The target is a protein from Pseudomonadota that contains a cysteine peptidase domain of family C39, and the sequence used here may represent a single domain of it.

Target sequence: MRRVVQQDRTGCGLACIAILAGTEYSNVKDVALGLFNLESNDEFYTSASELQKLGQEFNLNVGGKRRVFKGFNALPDLAILAINYREKEDTWHWVVYCRDGGNEFVLDPKKAVKTDRRTDFGRLAKSTRWFMAVKRT

The starting design is a minibinder of 69 residues: KLSRLEKMKTLRKFRRALRKRRALETGVPPDEDEVDNEAEPFTPEDIELFKAFLAANGIPFDESFLALQ

Co-folded model of the target and the binder:
């Protein structure tokens, strides 16, 4: 599974689907434009419902519910995390969590992040509010 | 006219209110680990409650709210 960098400021949800599906950001964006009746320069903030619907188009079973984050030990092996919640704006950033045996990492689509795999779990735990379970179908 | 983000916020507020209403009606408390079920389809009754919720808050309804579901 490879990191995909978001190509729109608000496109982190689209990029998470691209990471999970093993495809390009532009492919996911093209599907999202049609699916949600968006224009190419719209804001791409993505709800839990929209992640579920978009994931279905890429053979992903994304849970449609935000679940309370209770630490990395309580996560499923594959999840989308909501981090950096901004209460005033009611916005957050989506990232992909993966656990493969003893190998845990986060793929963060934010352009400013300079590492392919985040493992700063102390910082990540403090910033994570919710998660959505993911299964491949 | 509300932005896409403002419509998303409005829907989340309604779903929280609906969740509280259903818990009171059934006597079954909500799942503490679940924030919102944004993916759960609205029933026809839910849509009518949503229209009433919008009217009570002075927000005109349009079909674009339902497109976010």

The binding site comprises a target strand from K65 to V68, with K70 and W130 nearby, a loop and helix spanning E43 to K53, and a loop from K88 to W92. The binder meets the loops with its first helix and lays a short strand, set in an acidic stretch, against the largely basic target strand. None of these binders has been made or tested, so all structures and binding effects are predictions. Each variant derives from the current lead, initially the starting design, and is compared with it.

## Variant R12H

R12, in the binder's first helix, forms a salt bridge with target D90, hydrogen bonds to its backbone and rests against target W92, although it also lies near the like charge of target R66. Predicted binding by the R12H variant trails that of the current lead. No reliable bound arrangement emerges, but histidine is plausibly too short and too weakly charged to replace arginine.

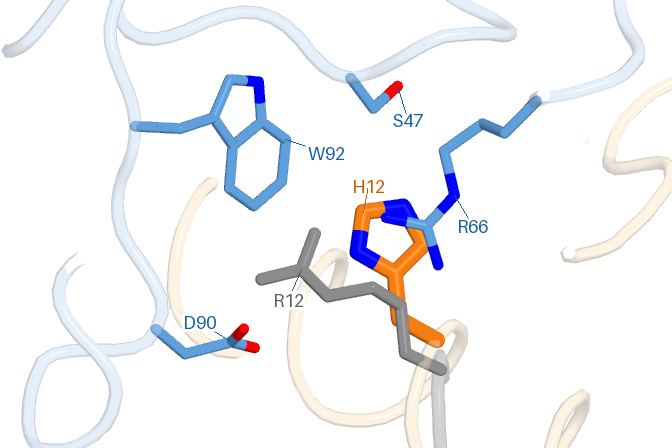
R12H, with the old side chain in gray, the new one in orange, and target residues S47, R66, D90 and W92 in blue. Only one of the repeated predictions is pictured each time, with dashes for its possible hydrogen bonds; the text follows the consensus of the predictions, so the two can differ.

## Variant R12K

R12K places lysine at the same position, facing target D90 and W92. Set against the current lead, this variant is predicted to be a far weaker binder. Its placement on the target is again uncertain. Positive charge alone seems insufficient, which suggests a need for arginine's flat guanidinium group, able both to donate hydrogen bonds and to lie against an aromatic ring.

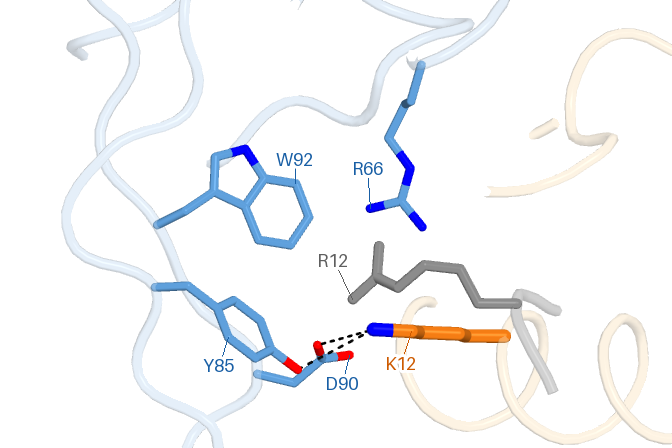
R12K with target residues R66, Y85, D90 and W92.

## Variant D36W

D36, in the binder's strand, forms a salt bridge with target R66. The aromatic substitution D36W weakens modelled binding. The complex cannot be modelled with confidence, so the loss of charge pairing and the added bulk remain only likely causes.

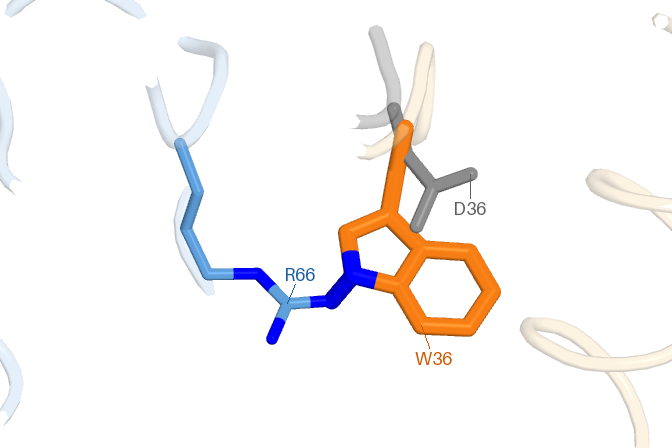
D36W with target residue R66.

## Variant K20V

K20 lies in the binder's first helix and has no persistent contact with the target. The predicted effect of K20V on binding is an improvement, and the variant becomes the current lead. Valine makes no lasting contact either, but the strand pairing grows: binder D36 gains a main-chain hydrogen bond with target R66, and the backbone of binder D33 bonds to target R67. Binder V35 also shifts its packing from target W130 to V68. The benefit is therefore probably indirect.

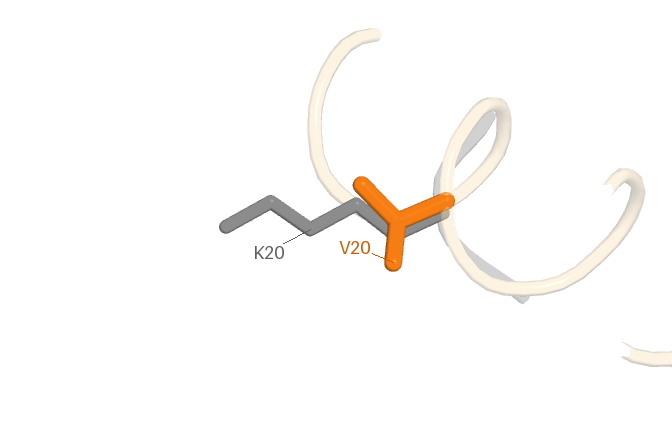
K20V, with no target residue near enough to be drawn.

## Variant N37S and E38T

In the binder's strand, N37 lies against target K65. The following loop residue, E38, hydrogen bonds to the backbone of target A48 and S49 and pairs its own main chain with target G64. Together, N37S and E38T produce much weaker predicted binding. S37 only grazes target K65, and T38 scarcely reaches target G64 and K65. Both side chains may be too short, although their effects cannot be separated.

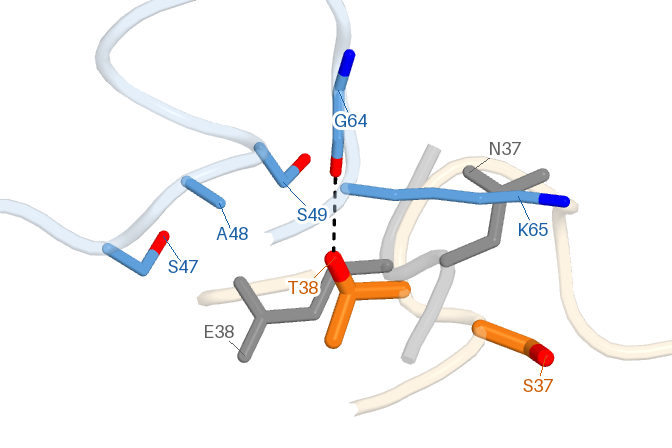
N37S and E38T with target residues S47, A48, S49, G64 and K65.

## Variant V35E

The binder's strand residue V35 pairs with the backbone of target R66 and nestles against target R66 and V68. Computed binding by the V35E variant falls far behind that of the current lead. Glutamate keeps the backbone pairing and hydrogen bonds to target W130, but leaves target V68, while binder D36 loses its salt bridge and main-chain bond to target R66. Even beside a basic strand, a compact, strand-favoring hydrophobic residue appears more useful here than another acid.

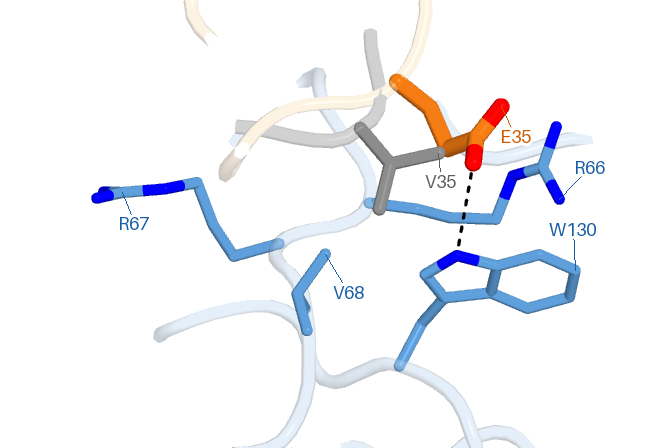
V35E with target residues R66, R67, V68 and W130.

## Variant M8I

M8 extends from the binder's first helix onto target T46 and S47. The M8I variant is expected to be a much weaker binder than the current lead. Isoleucine only brushes target S47 and E50, and binder L5 loses contact with target T91. A shorter, branched side chain probably cannot follow the target loop as flexible methionine does.

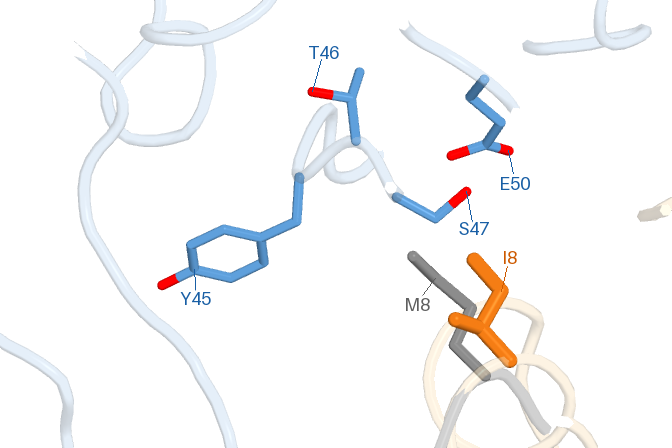
M8I with target residues Y45, T46, S47 and E50.

## Variant R4F and M8Q

In the binder's first helix, R4 touches target L38, bonds to the backbone of target Y45 and forms a salt bridge with target E50, while M8 covers target T46 and S47. The double mutation R4F and M8Q greatly weakens predicted binding. F4 lies against target F36, L38 and E50, and Q8 hydrogen bonds to target E50 and the Y45 backbone. These contacts apparently fail to replace the salt bridge and methionine's nonpolar packing, though neither mutation can be blamed alone.

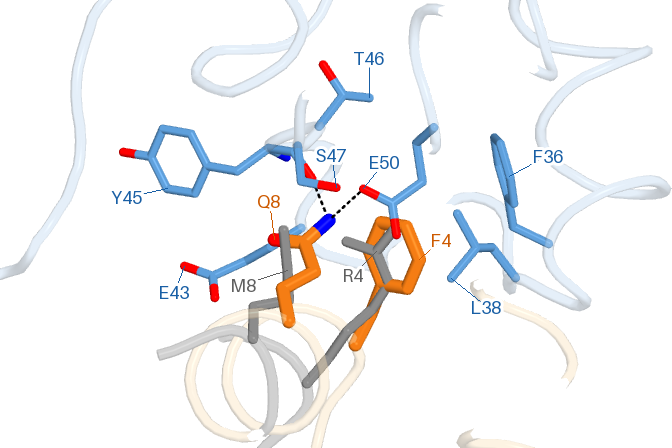
R4F and M8Q with target residues including F36, L38, Y45, S47 and E50.

## Variant A39V

A39, in the loop after the binder's strand, sits against target G64. Judged against the current lead, the effect of A39V is a reduction in computed binding. Valine retains that contact and also reaches target S49 and Q52, so the contacts do not explain the result.

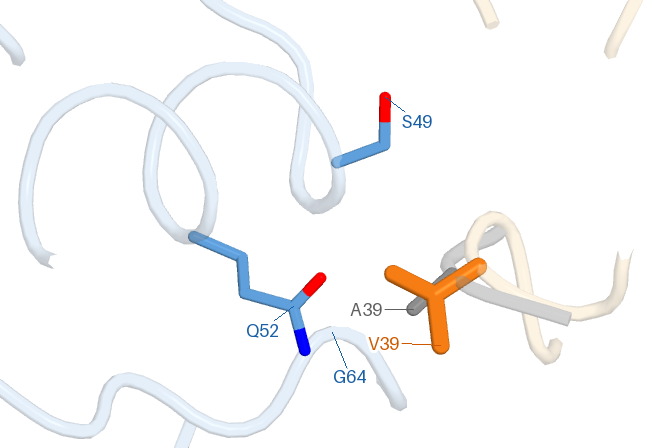
A39V with target residues S49, Q52 and G64.

## Variant R16K and L68F

R16, in the binder's first helix, makes no sustained contact, and L68, in its third helix, only skims target S49 and E50. R16K and L68F together produce tighter predicted binding, and both are carried forward. F68 packs against target E50 and hydrogen bonds through its backbone to target S49, while binder M8 gains contact with target Y45. K16 remains without stable contact. The broader aromatic surface is a plausible contributor, but its effect is not isolated.

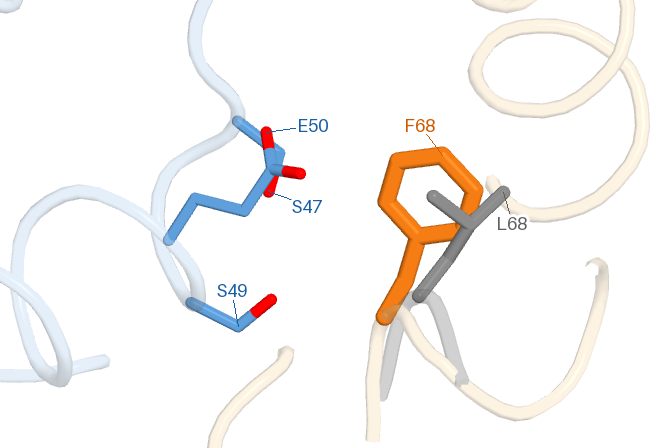
L68F with target residues S47, S49 and E50.

## Variant E38R

Binder E38 lies against target A48 and S49, bonds to their backbone and pairs with the main chain of target G64. Modelled binding by the E38R variant trails that of the current lead by a wide margin. No dependable bound structure is obtained. A carboxylate suits the exposed backbone amides at the start of a helix, whereas arginine cannot accept their hydrogen bonds and may be repelled by the basic target strand.

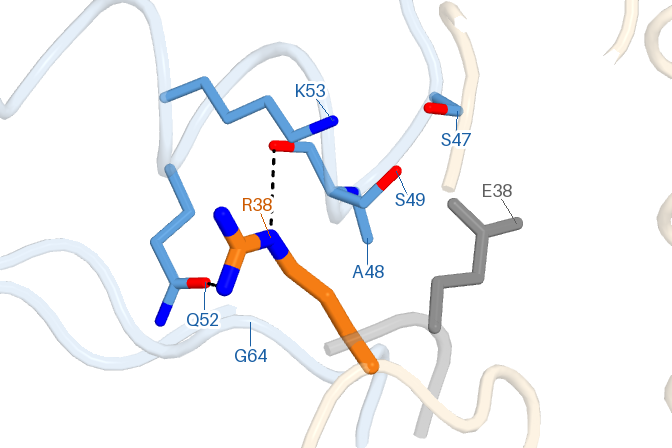
E38R with target residues S47, A48, S49, Q52, K53 and G64.

## Variant E32P

E32, in the loop before the binder's strand, has only marginal contact with target V68. The E32P variant is predicted to bind about as well as the current lead, and it is not retained. Proline touches the same residue just as lightly, suggesting that this position needs no charge and tolerates a stiffer backbone.

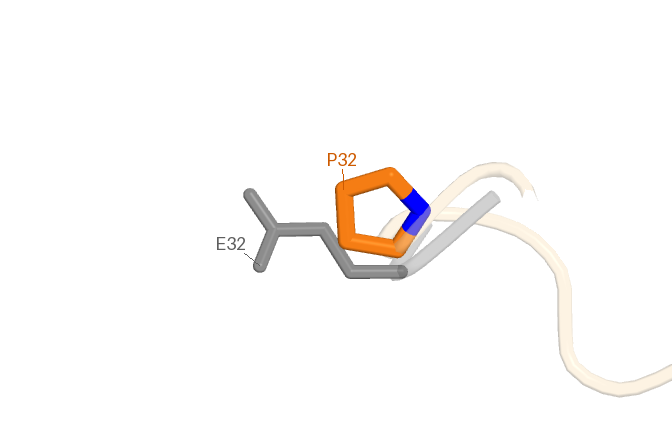
E32P, with no target residue close enough to be shown.

## Variant K9R and D36E

K9, in the binder's first helix, rests on target E89 and D90, and binder D36 holds target R66 through a salt bridge and a main-chain bond. The charge-conserving mutations K9R and D36E sharply weaken computed binding. R9 adds a hydrogen bond to the backbone of target E89. E36 keeps the salt bridge but loses the main-chain bond, and binder V35 parts from target V68. The longer acid may disturb strand pairing, although a cost from K9R cannot be excluded.

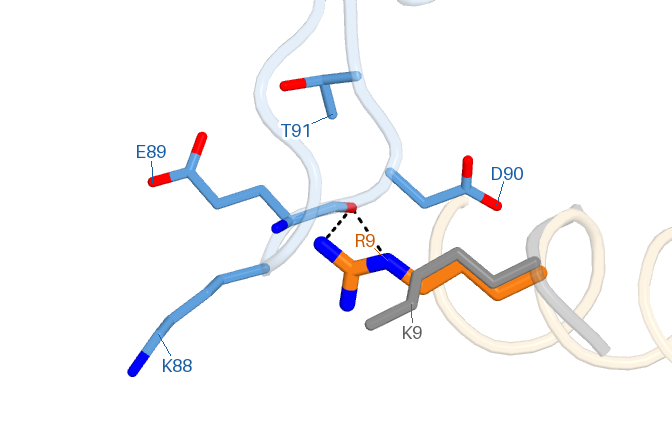
K9R with target residues K88, E89, D90 and T91.

## Variant S3N and Q69W

At opposite ends of the binder, S3 lightly touches target E43, and Q69 bonds through its backbone to target K53. The expected effect of S3N with Q69W is a reduction in binding. N3 has no lasting contact, and W69 keeps the backbone bond without gaining any packing for its ring. These small changes offer no clear explanation.

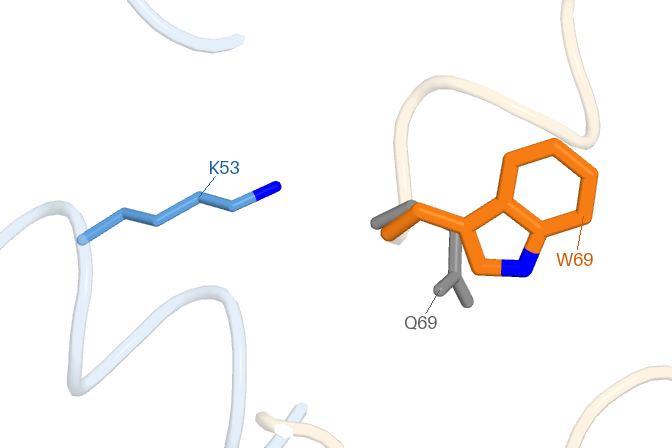
Q69W with target residue K53.

## Variant R19A

R19, in the binder's first helix, has no stable contact with the target. R19A produces far weaker predicted binding. Alanine likewise makes none, yet binder V35 loses its packing on target V68, and binder D36 and E38 lose hydrogen bonds to the backbone of target R66 and S49, respectively. Arginine may help position the binder's own acidic stretch, though the target contacts cannot establish this.

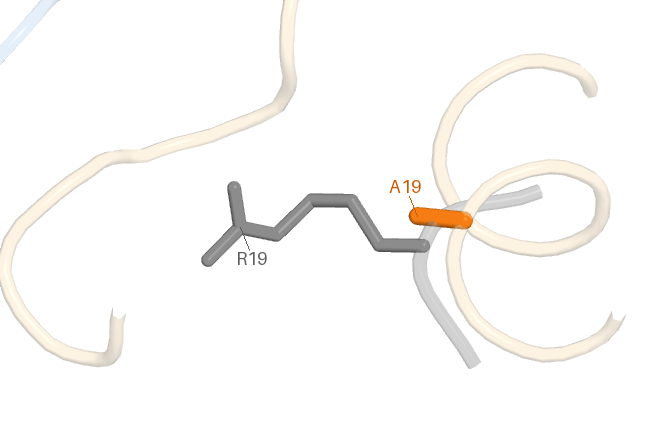
R19A, with no target residue near enough to appear.

## Variant D33E and D36E

The binder's loop residue D33 bonds through its backbone to target R67 and V68 and forms a salt bridge with target K70, while binder D36 engages target R66. With D33E and D36E, predicted binding falls far below that of the current lead. E33 retains only the main-chain bond to target V68, and E36 only its salt bridge. Side-chain length seems to matter along this strand. D36E is a reasonable suspect, since it also accompanies K9R, but it is not examined alone.

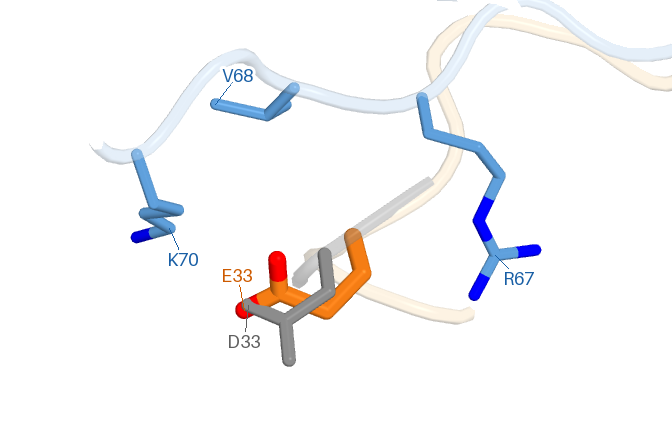
D33E with target residues R67, V68 and K70.

## Variant R12E

R12E reverses the charge of the binder arginine that contacts target D90 and W92 and lies near target R66. Set against the current lead, the variant is a far weaker binder in the predictions. It has no well-defined bound position. Any attraction to target R66 is probably outweighed by repulsion from target D90 and by loss of the guanidinium group, which histidine and lysine also lack.

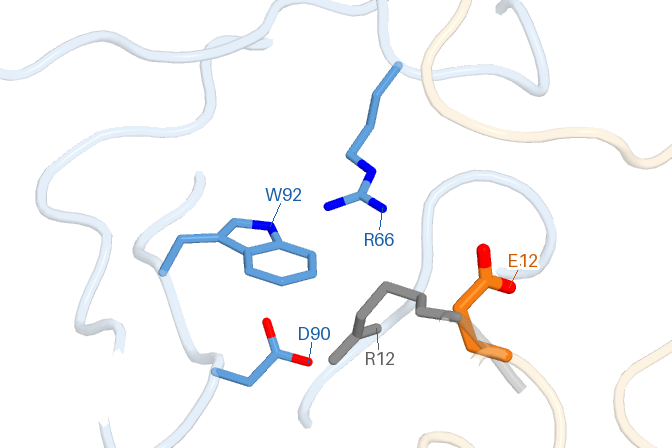
R12E with target residues R66, D90 and W92.

## Variant A17V and E34V

A17, in the binder's first helix, has no persistent target contact, while E34, just before its strand, lies against target K65 and forms a salt bridge with it. The hydrophobic mutations A17V and E34V strengthen predicted binding, and the variant becomes the current lead. V17 stays off the interface, V34 keeps the packing without the salt bridge, and binder M8 loses contact with target T46. The contacts do not account for the gain. Valine might favor an extended backbone at position 34 or improve internal packing at 17, but neither effect is isolated.

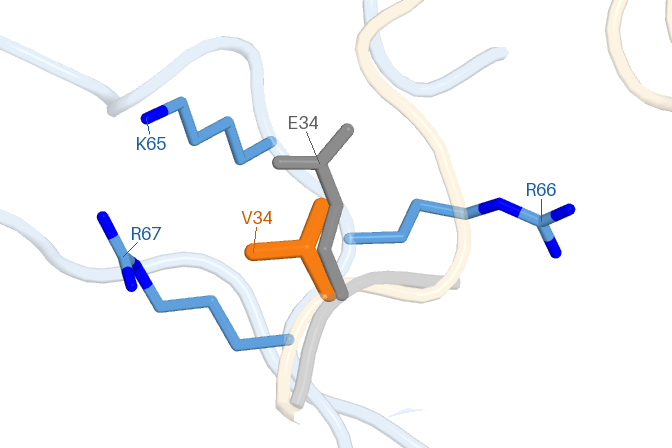
E34V with target residues K65, R66 and R67.

## The resulting design and the target's preferences

The best design overall carries R16K, A17V, K20V, E34V and L68F. It is predicted to bind far better than the starting design, and its interface is modelled with confidence.

Final sequence: KLSRLEKMKTLRKFRKVLRVRRALETGVPPDEDVVDNEAEPFTPEDIELFKAFLAANGIPFDESFLAFQ

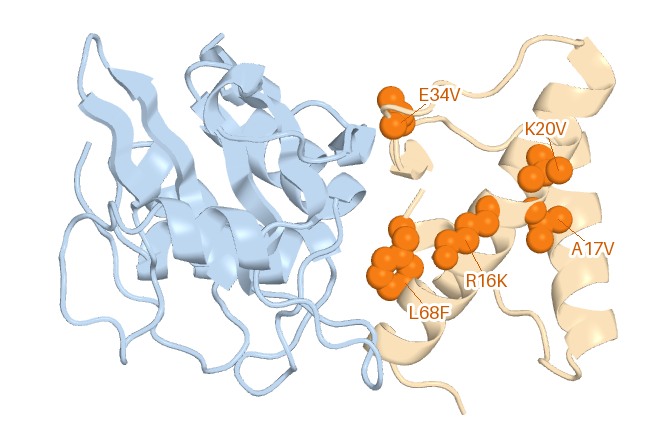
The whole final complex, with the target in pale blue, the binder in pale orange and the side chains that differ from the start as orange spheres.

On the binder's first helix, the predictions most clearly favor arginine at position 12, against target D90 and W92, and a long, flexible, nonpolar methionine at 8, against target Y45 and S47. Arginine at 4 pairs with target E50, although its replacement is assessed only alongside another mutation. Binder L5 and K9 complete this face.

Along the target's basic strand, the predictions favor side chains that preserve backbone pairing and close packing: valine at binder position 35 and aspartate at 36, probably with aspartate at 33. Glutamate at 38 suits the start of the target helix, and alanine is preferred to valine at 39. Valine is favored at 20, away from the interface, while valine at 34 and phenylalanine at 68 are supported only together with their partner mutations.

The predictions argue against reversing the charge at binder position 12 or 38, placing isoleucine at 8, an acid at 35 or a bulky ring at 36, and lengthening the aspartates at 33 and 36 together. They also favor keeping binder R19, despite its lack of steady target contact. Neither matching charges nor adding contacts reliably improves predicted binding to this target, which appears to depend on side-chain shape and on how the rest of the binder presents its helix and strand.